Side-chain replacements in a minibinder against a zinicin-like metallopeptidase

The target, a Corynebacterium zinicin-like metallopeptidase: MAVPRYRTRSLRFDQAVLEAYAPLQNAYFDQLAGVDLAVDTVPRMRLRADMTVLPDDIVADGPVPLGRILQAGVDSQGLPTRARIVIFRAPVEQRCTNAYERAELLTWILTALIANYLNVSPEDIDSGFEY

The starting binder, 74 residues long: SPSFIELFEEFLREFARDPDLRDFAAEVGAELRAILERAGPGARARLRRAFVSPSSDIGFFADSFLRFLERRAQ

Predicted starting complex, target first:
Amino acid sequence: MAVPRYRTRSLRFDQAVLEAYAPLQNAYFDQLAGVDLAVDTVPRMRLRADMTVLPDDIVADGPVPLGRILQAGVDSQGLPTRARIVIFRAPVEQRCTNAYERAELLTWILTALIANYLNVSPEDIDSGFEY
Amino acid sequence: SPSFIELFEEFLREFARDPDLRDFAAEVGAELRAILERAGPGARARLRRAFVSPSSDIGFFADSFLRFLERRAQ
Repeated sequence: MAVPRYRTRSLRFDQAVLEAYAPLQNAYFDQLAGVDLAVDTVPRMRLRADMTVLPDDIVADGPVPLGRILQAGVDSQGLPTRARIVIFRAPVEQRCTNAYERAELLTWILTALIANYLNVSPEDIDSGFEY
Repeated sequence: SPSFIELFEEFLREFARDPDLRDFAAEVGAELRAILERAGPGARARLRRAFVSPSSDIGFFADSFLRFLERRAQ
């Protein structure tokens, strides 16, 4: 009996995100314990194309978001919310021709978002990091 | 050679091959098509302005079409 492979493309992408996240999560285990990781297919948000906009919480290629960080807080009902990293699958996949390029891009996005969450420079996480 | 709108229709067929993008393409594609049809001869310039749209969904879709056009090259 074949195991169902629900949304096989997005399942492979989700795995790639988790694989890219794992070393960062291991290195910063305590600090990232309160962070959820999610994948959406497309970005659905307001984006200020102006380069003076809050660049810290969105990693983008020009005006196209690739991922974002939502800080922990309180919802409209007063209930606590966890921090959340969201990766946008379609924009990321469009920029990659193979699994190696995808892993590299995902690592780059996650490093930048985690640096934002921890309030450190991305170079503190990856000394070779370049925007 | 195909018209700019014919290229857009070809792009939509390729883009919607991903089932996760089919509803998105239907929702946002009509909006971008209308923008491009209204622009007529200025459609390519208008597409570039849509690329820098403050709406991330229109911007992403326009970028996707621009990348498709670049692959087709001329």

The site on the target comprises a loop from T41 to A49, a stretch from D61 to P65, and helical residues around R9 and from R89 to R95. All structures and outcomes below come from computation, and none has been measured in the laboratory. Each variant makes one replacement in the incumbent, the best binder so far.

1. Binder F15, in helix 1, only grazes target Q94. What does F15L do? The variant is predicted to bind far worse than the start. L15 makes no lasting target contact. So slight a change at the interface does not explain the loss; the ring may instead support the binder's own fold.

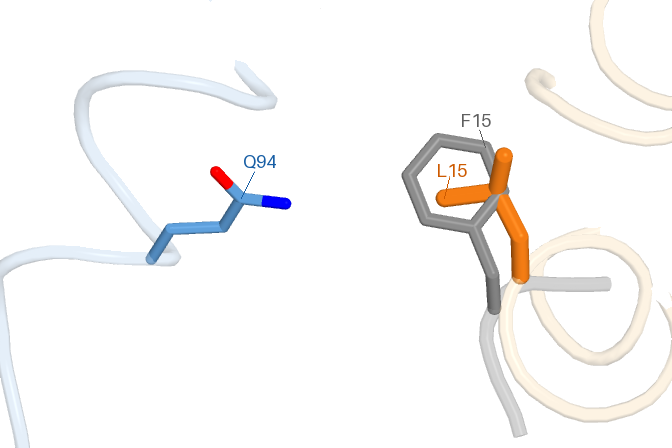
F15L near target Q94, with the old side chain gray, the new one orange and the target's residues blue. Dashes in these pictures mark polar contacts in a single prediction; the text follows the consensus of the predictions, so the two can differ.

2. Binder S56, in helix 4, nestles against target P43, M45 and P65 and hydrogen-bonds to the backbone of P43 and M45. How does S56Y fare? Predicted binding is greatly reduced. Y56 touches the same residues, but the hydrogen bonds disappear, including a main-chain bond to M45. Tyrosine probably holds its hydroxyl too far out to stand in for serine.

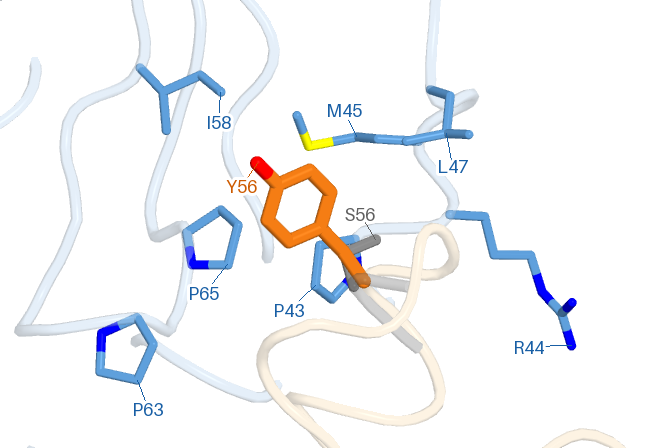
S56Y among target residues including P43, M45 and P65.

3. The backbone of binder loop residue P54 hydrogen-bonds to that of target L47. What follows from P54M? Predicted affinity is much lower. M54 only brushes L47, and the bond is gone. Proline restricts backbone rotation and may hold the loop in position to make it.

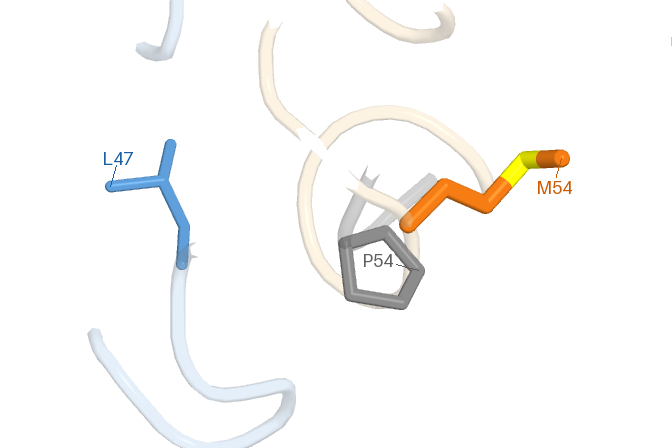
P54M beside target L47.

4. Binder L21, in helix 2, rests against target T41 and A90. How does L21W compare? It underperforms the incumbent in silico by a wide margin. The model cannot place this variant reliably, so its contacts are unknown. The indole may be too bulky for the space.

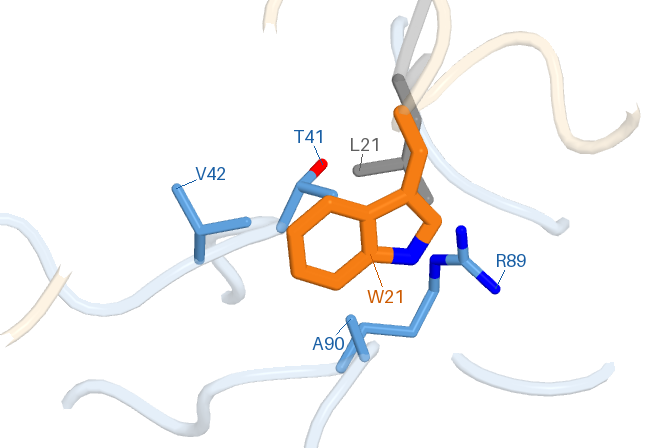
L21W with target T41, V42, R89 and A90.

5. Binder D63, in helix 4, lies against target V64 and forms a salt bridge with R95. What is the effect of D63S? Predicted binding is sharply reduced. S63 scarcely reaches V64, the bridge is lost, and binder R67 also leaves R95. A new hydrogen bond from binder D20 to target S10 apparently cannot make up for the missing charge pair.

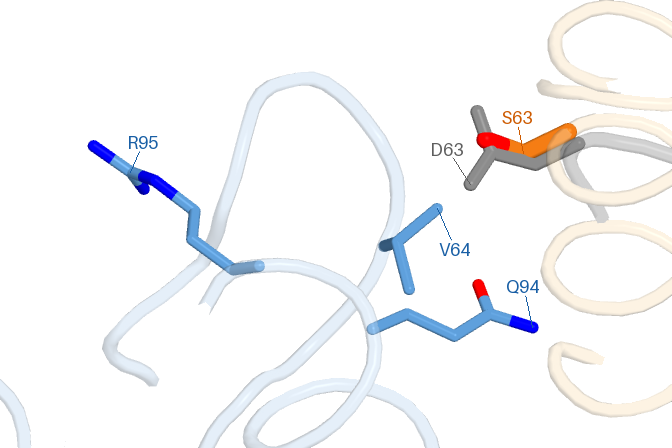
D63S with target V64, Q94 and R95.

6. Binder S64, also in helix 4, hydrogen-bonds to target Q94. What happens with S64E? The variant is predicted to bind much worse, and no dependable bound structure emerges. Glutamate may be too long for this spot, or its charge unwelcome beside binder D63.

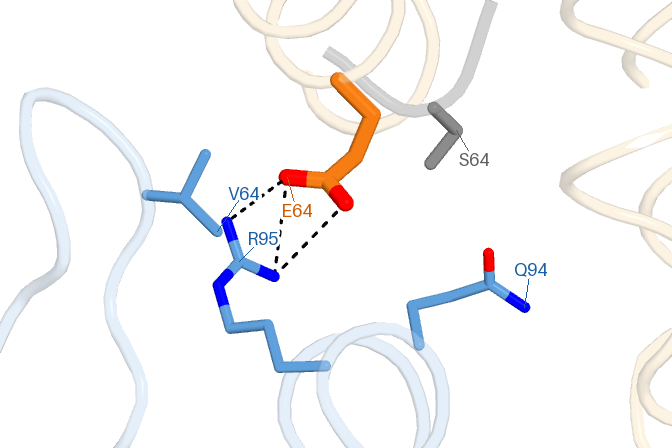
S64E with target V64, Q94 and R95.

7. Binder S56 hydrogen-bonds to the target's main chain at P43 and M45. How does S56M do? Predicted affinity is far lower. The binder shifts, M56 keeps only the P65 contact, and binder D18 and L21 part from target R89 and A90, respectively. Together with S56Y, this suggests that the position needs a small hydrogen-bond donor.

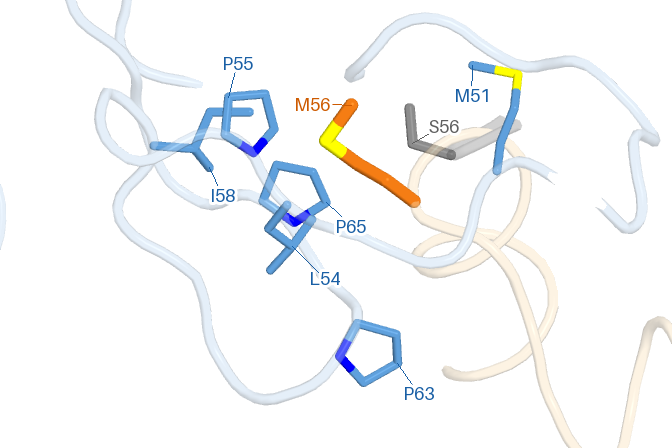
S56M, with the old binder laid onto the new pose, near target residues including I58, P63 and P65.

8. Binder P54 meets target L47 backbone to backbone. What does P54L bring? It substantially underperforms in silico. Like methionine, leucine loses the hydrogen bond and only skims L47, so proline's shape seems to matter more than its nonpolar character.

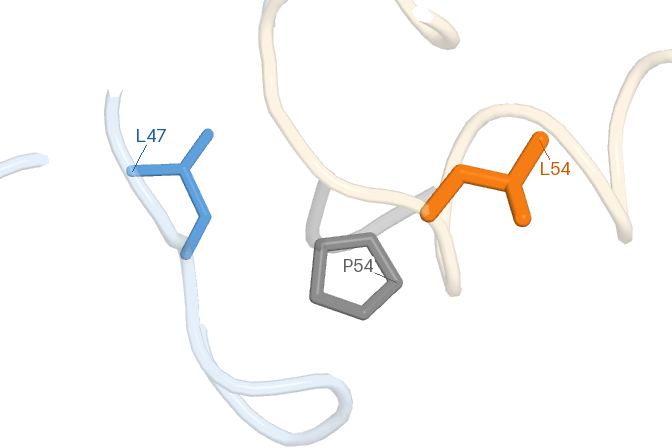
P54L beside target L47.

9. Binder loop residue D18 forms salt bridges with target R9 and R89, though it also lies near the like-charged E93. What comes of D18N? Predicted binding is greatly reduced, and the binder's placement becomes uncertain. Asparagine is about the same size but neutral, which suggests that attraction to the arginines outweighs repulsion from E93.

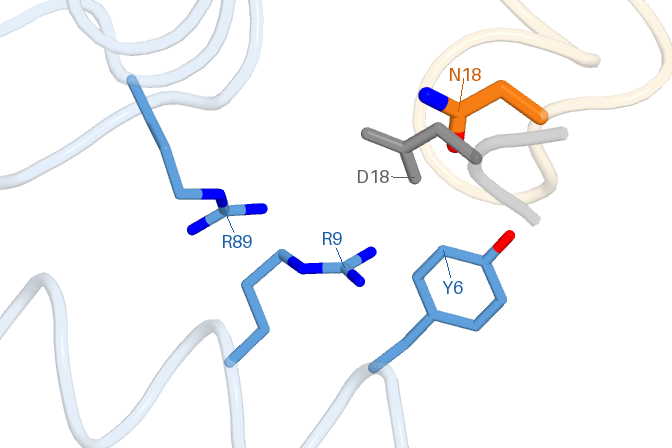
D18N with target Y6, R9 and R89.

10. Binder L21 touches target T41 and A90. How does L21K fare? It is predicted to bind far worse. K21 keeps T41 but loses A90, while binder P54 and S56 lose their hydrogen bonds to target L47 and P43, respectively. Given the tryptophan result too, a medium-sized nonpolar side chain probably fits this patch best.

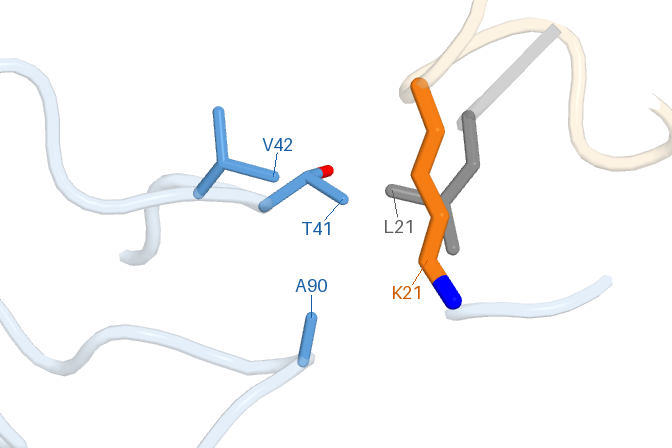
L21K with target T41, V42 and A90.

11. Binder F15 has only glancing contact with target Q94. What does F15S do? Predicted affinity is much lower, and the model finds no trustworthy binding arrangement. As with leucine, target contacts offer little explanation, and the ring may be needed within the binder.

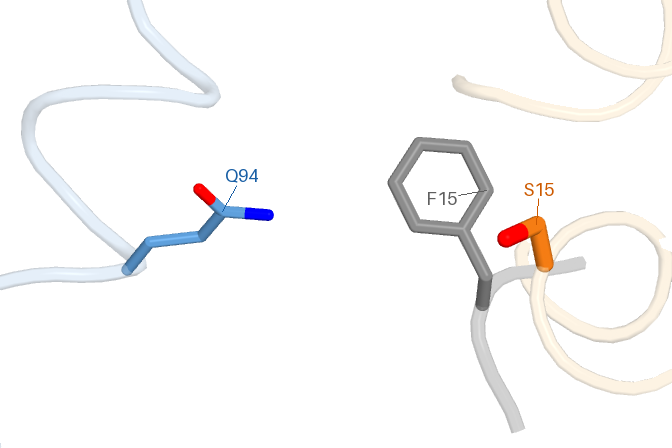
F15S near target Q94.

12. Binder F51, in helix 3, leans on target P63. How does F51V compare? It outperforms the start in silico and becomes the incumbent. V51 still meets P63, and now binder V52 does too. The smaller side chain may let this end of the helix settle closer.

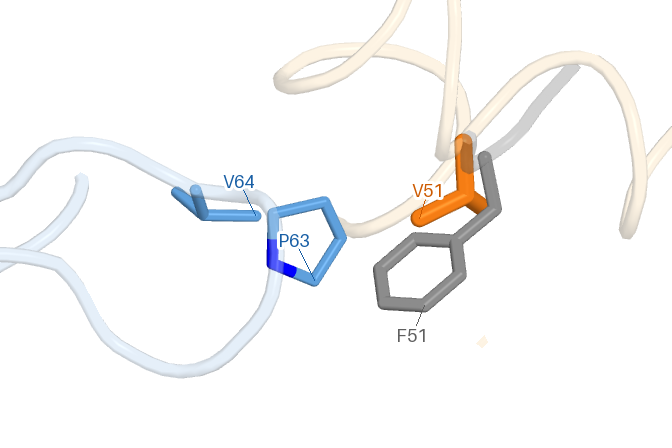
F51V with target P63 and V64.

13. Binder F60, in helix 4, sits among target V42, P43, A90, P91 and Q94. What happens when F60W joins F51V? Predicted binding is strongly reduced. W60 adds contact with target V64 and a hydrogen bond to Q94, but binder V52, S56 and R67 lose their packing against target P63, P43 and R95, respectively. The larger ring probably disturbs the surrounding fit.

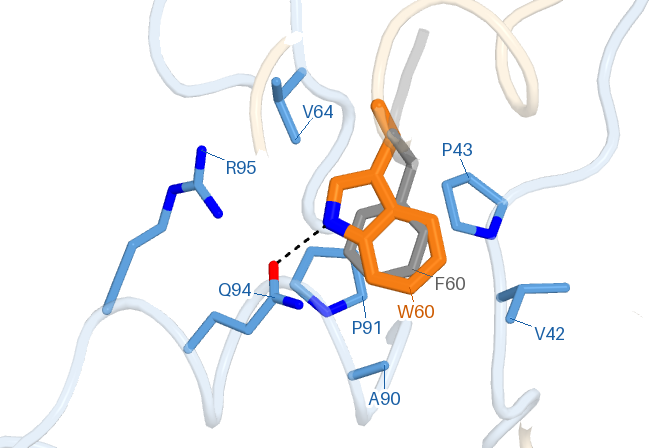
F60W among target residues including V42, P43, A90, P91 and Q94.

14. In the incumbent, F24 of helix 2 lies along target V42 and R44. What is the effect of F24Y? Predicted binding is essentially unchanged, and the incumbent stays. Y24 keeps both contacts. Binder D20 gains target T41 and binder S55 gains target A49, perhaps offsetting the loss of some S56 interactions with the target loop.

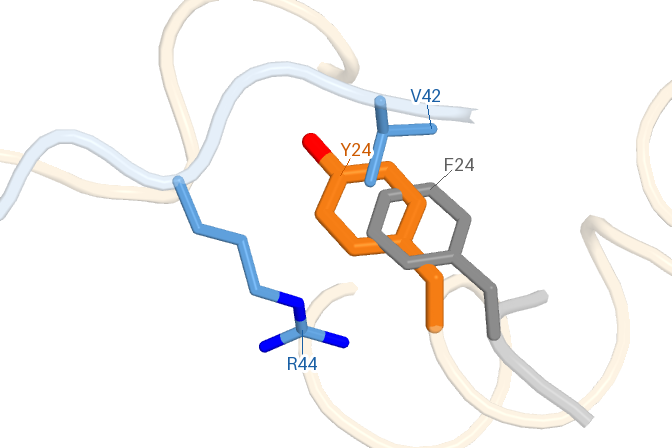
F24Y with target V42 and R44.

15. Binder V52, in helix 3, sits against target P63. How does V52R do? Predicted affinity is higher, making F51V/V52R the incumbent. R52 itself only grazes P63, while binder S56 gains a hydrogen bond to the backbone of target R44. The benefit may be indirect, since the arginine's own contacts do not account for it.

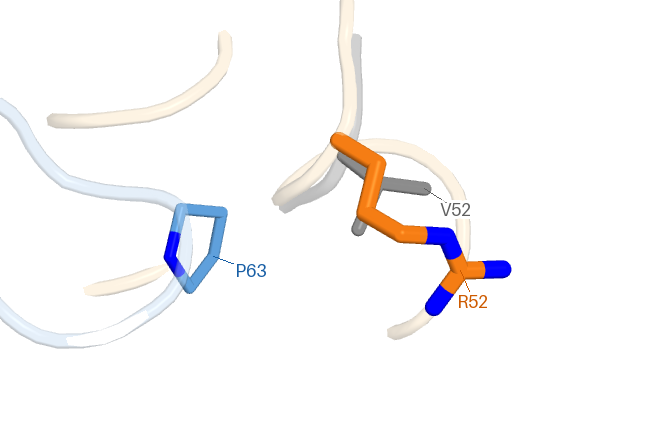
V52R beside target P63.

16. Binder loop residue S55 hardly reaches target M45 and R46. What follows from S55R? The variant is predicted to bind better, and the replacement is carried forward. R55 lies against target R46, and binder S56 gains contact with target P65. Arginines can stack despite their like charges, and the longer side chain probably covers surface that serine cannot reach.

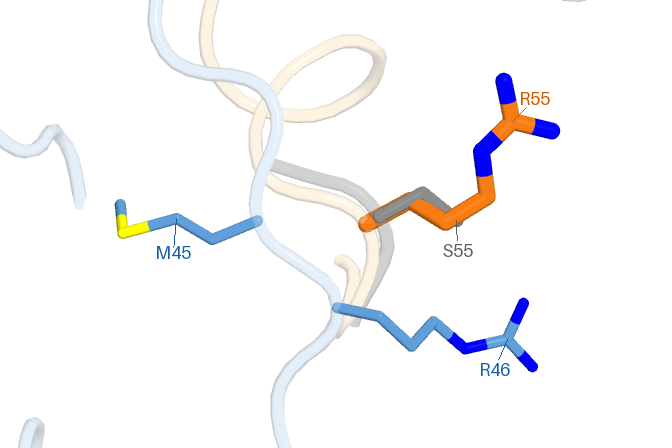
S55R with target M45 and R46.

17. In the incumbent, R52 now rests on target P63. What does R52M do? Predicted binding is about the same, so arginine stays. M52 also rests on P63, suggesting that a long side chain matters more here than a positive charge.

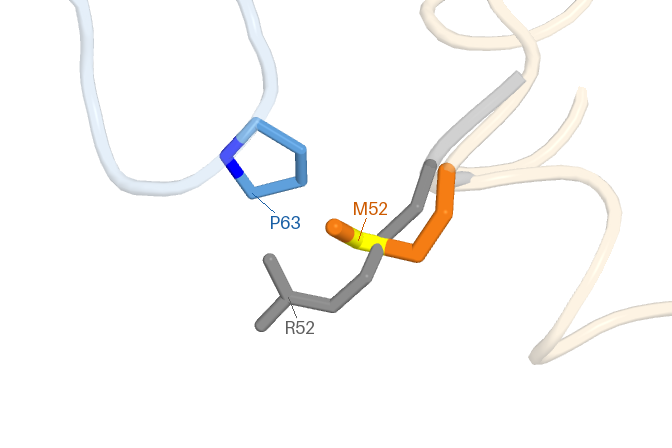
R52M beside target P63.

The best design overall is F51V/V52R/S55R, predicted to bind far better than the start: SPSFIELFEEFLREFARDPDLRDFAAEVGAELRAILERAGPGARARLRRAVRSPRSDIGFFADSFLRFLERRAQ

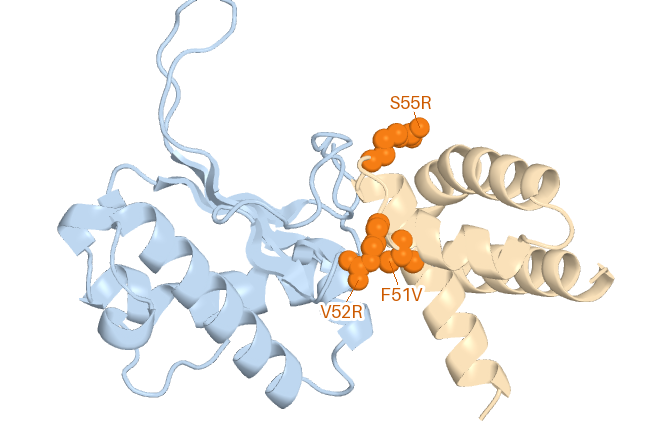
The final complex, with the target pale blue, the binder pale orange and the side chains of F51V/V52R/S55R as orange spheres.

The predictions favor a binder that meets this target's arginines with acidic side chains: D18 for R9 and R89, and D63 for R95. Binder D20 also pairs with target R89, and binder E27 and D57 with target R44, though these positions are not varied here. Nonpolar contacts appear sensitive to size, with the binder's F60 favored over tryptophan, L21 over tryptophan or lysine, and V51 over phenylalanine. The hydrogen bonds are best served by serine at binder positions 56 and 64 and proline at 54.

Elsewhere on the binder, the predictions favor arginine at 55 and a long side chain at 52, and accept phenylalanine or tyrosine at 24. They argue against neutralizing D18 or D63, enlarging S56, putting glutamate at 64, trading P54 for a flexible nonpolar residue, or removing the ring of F15, even though it hardly meets the target.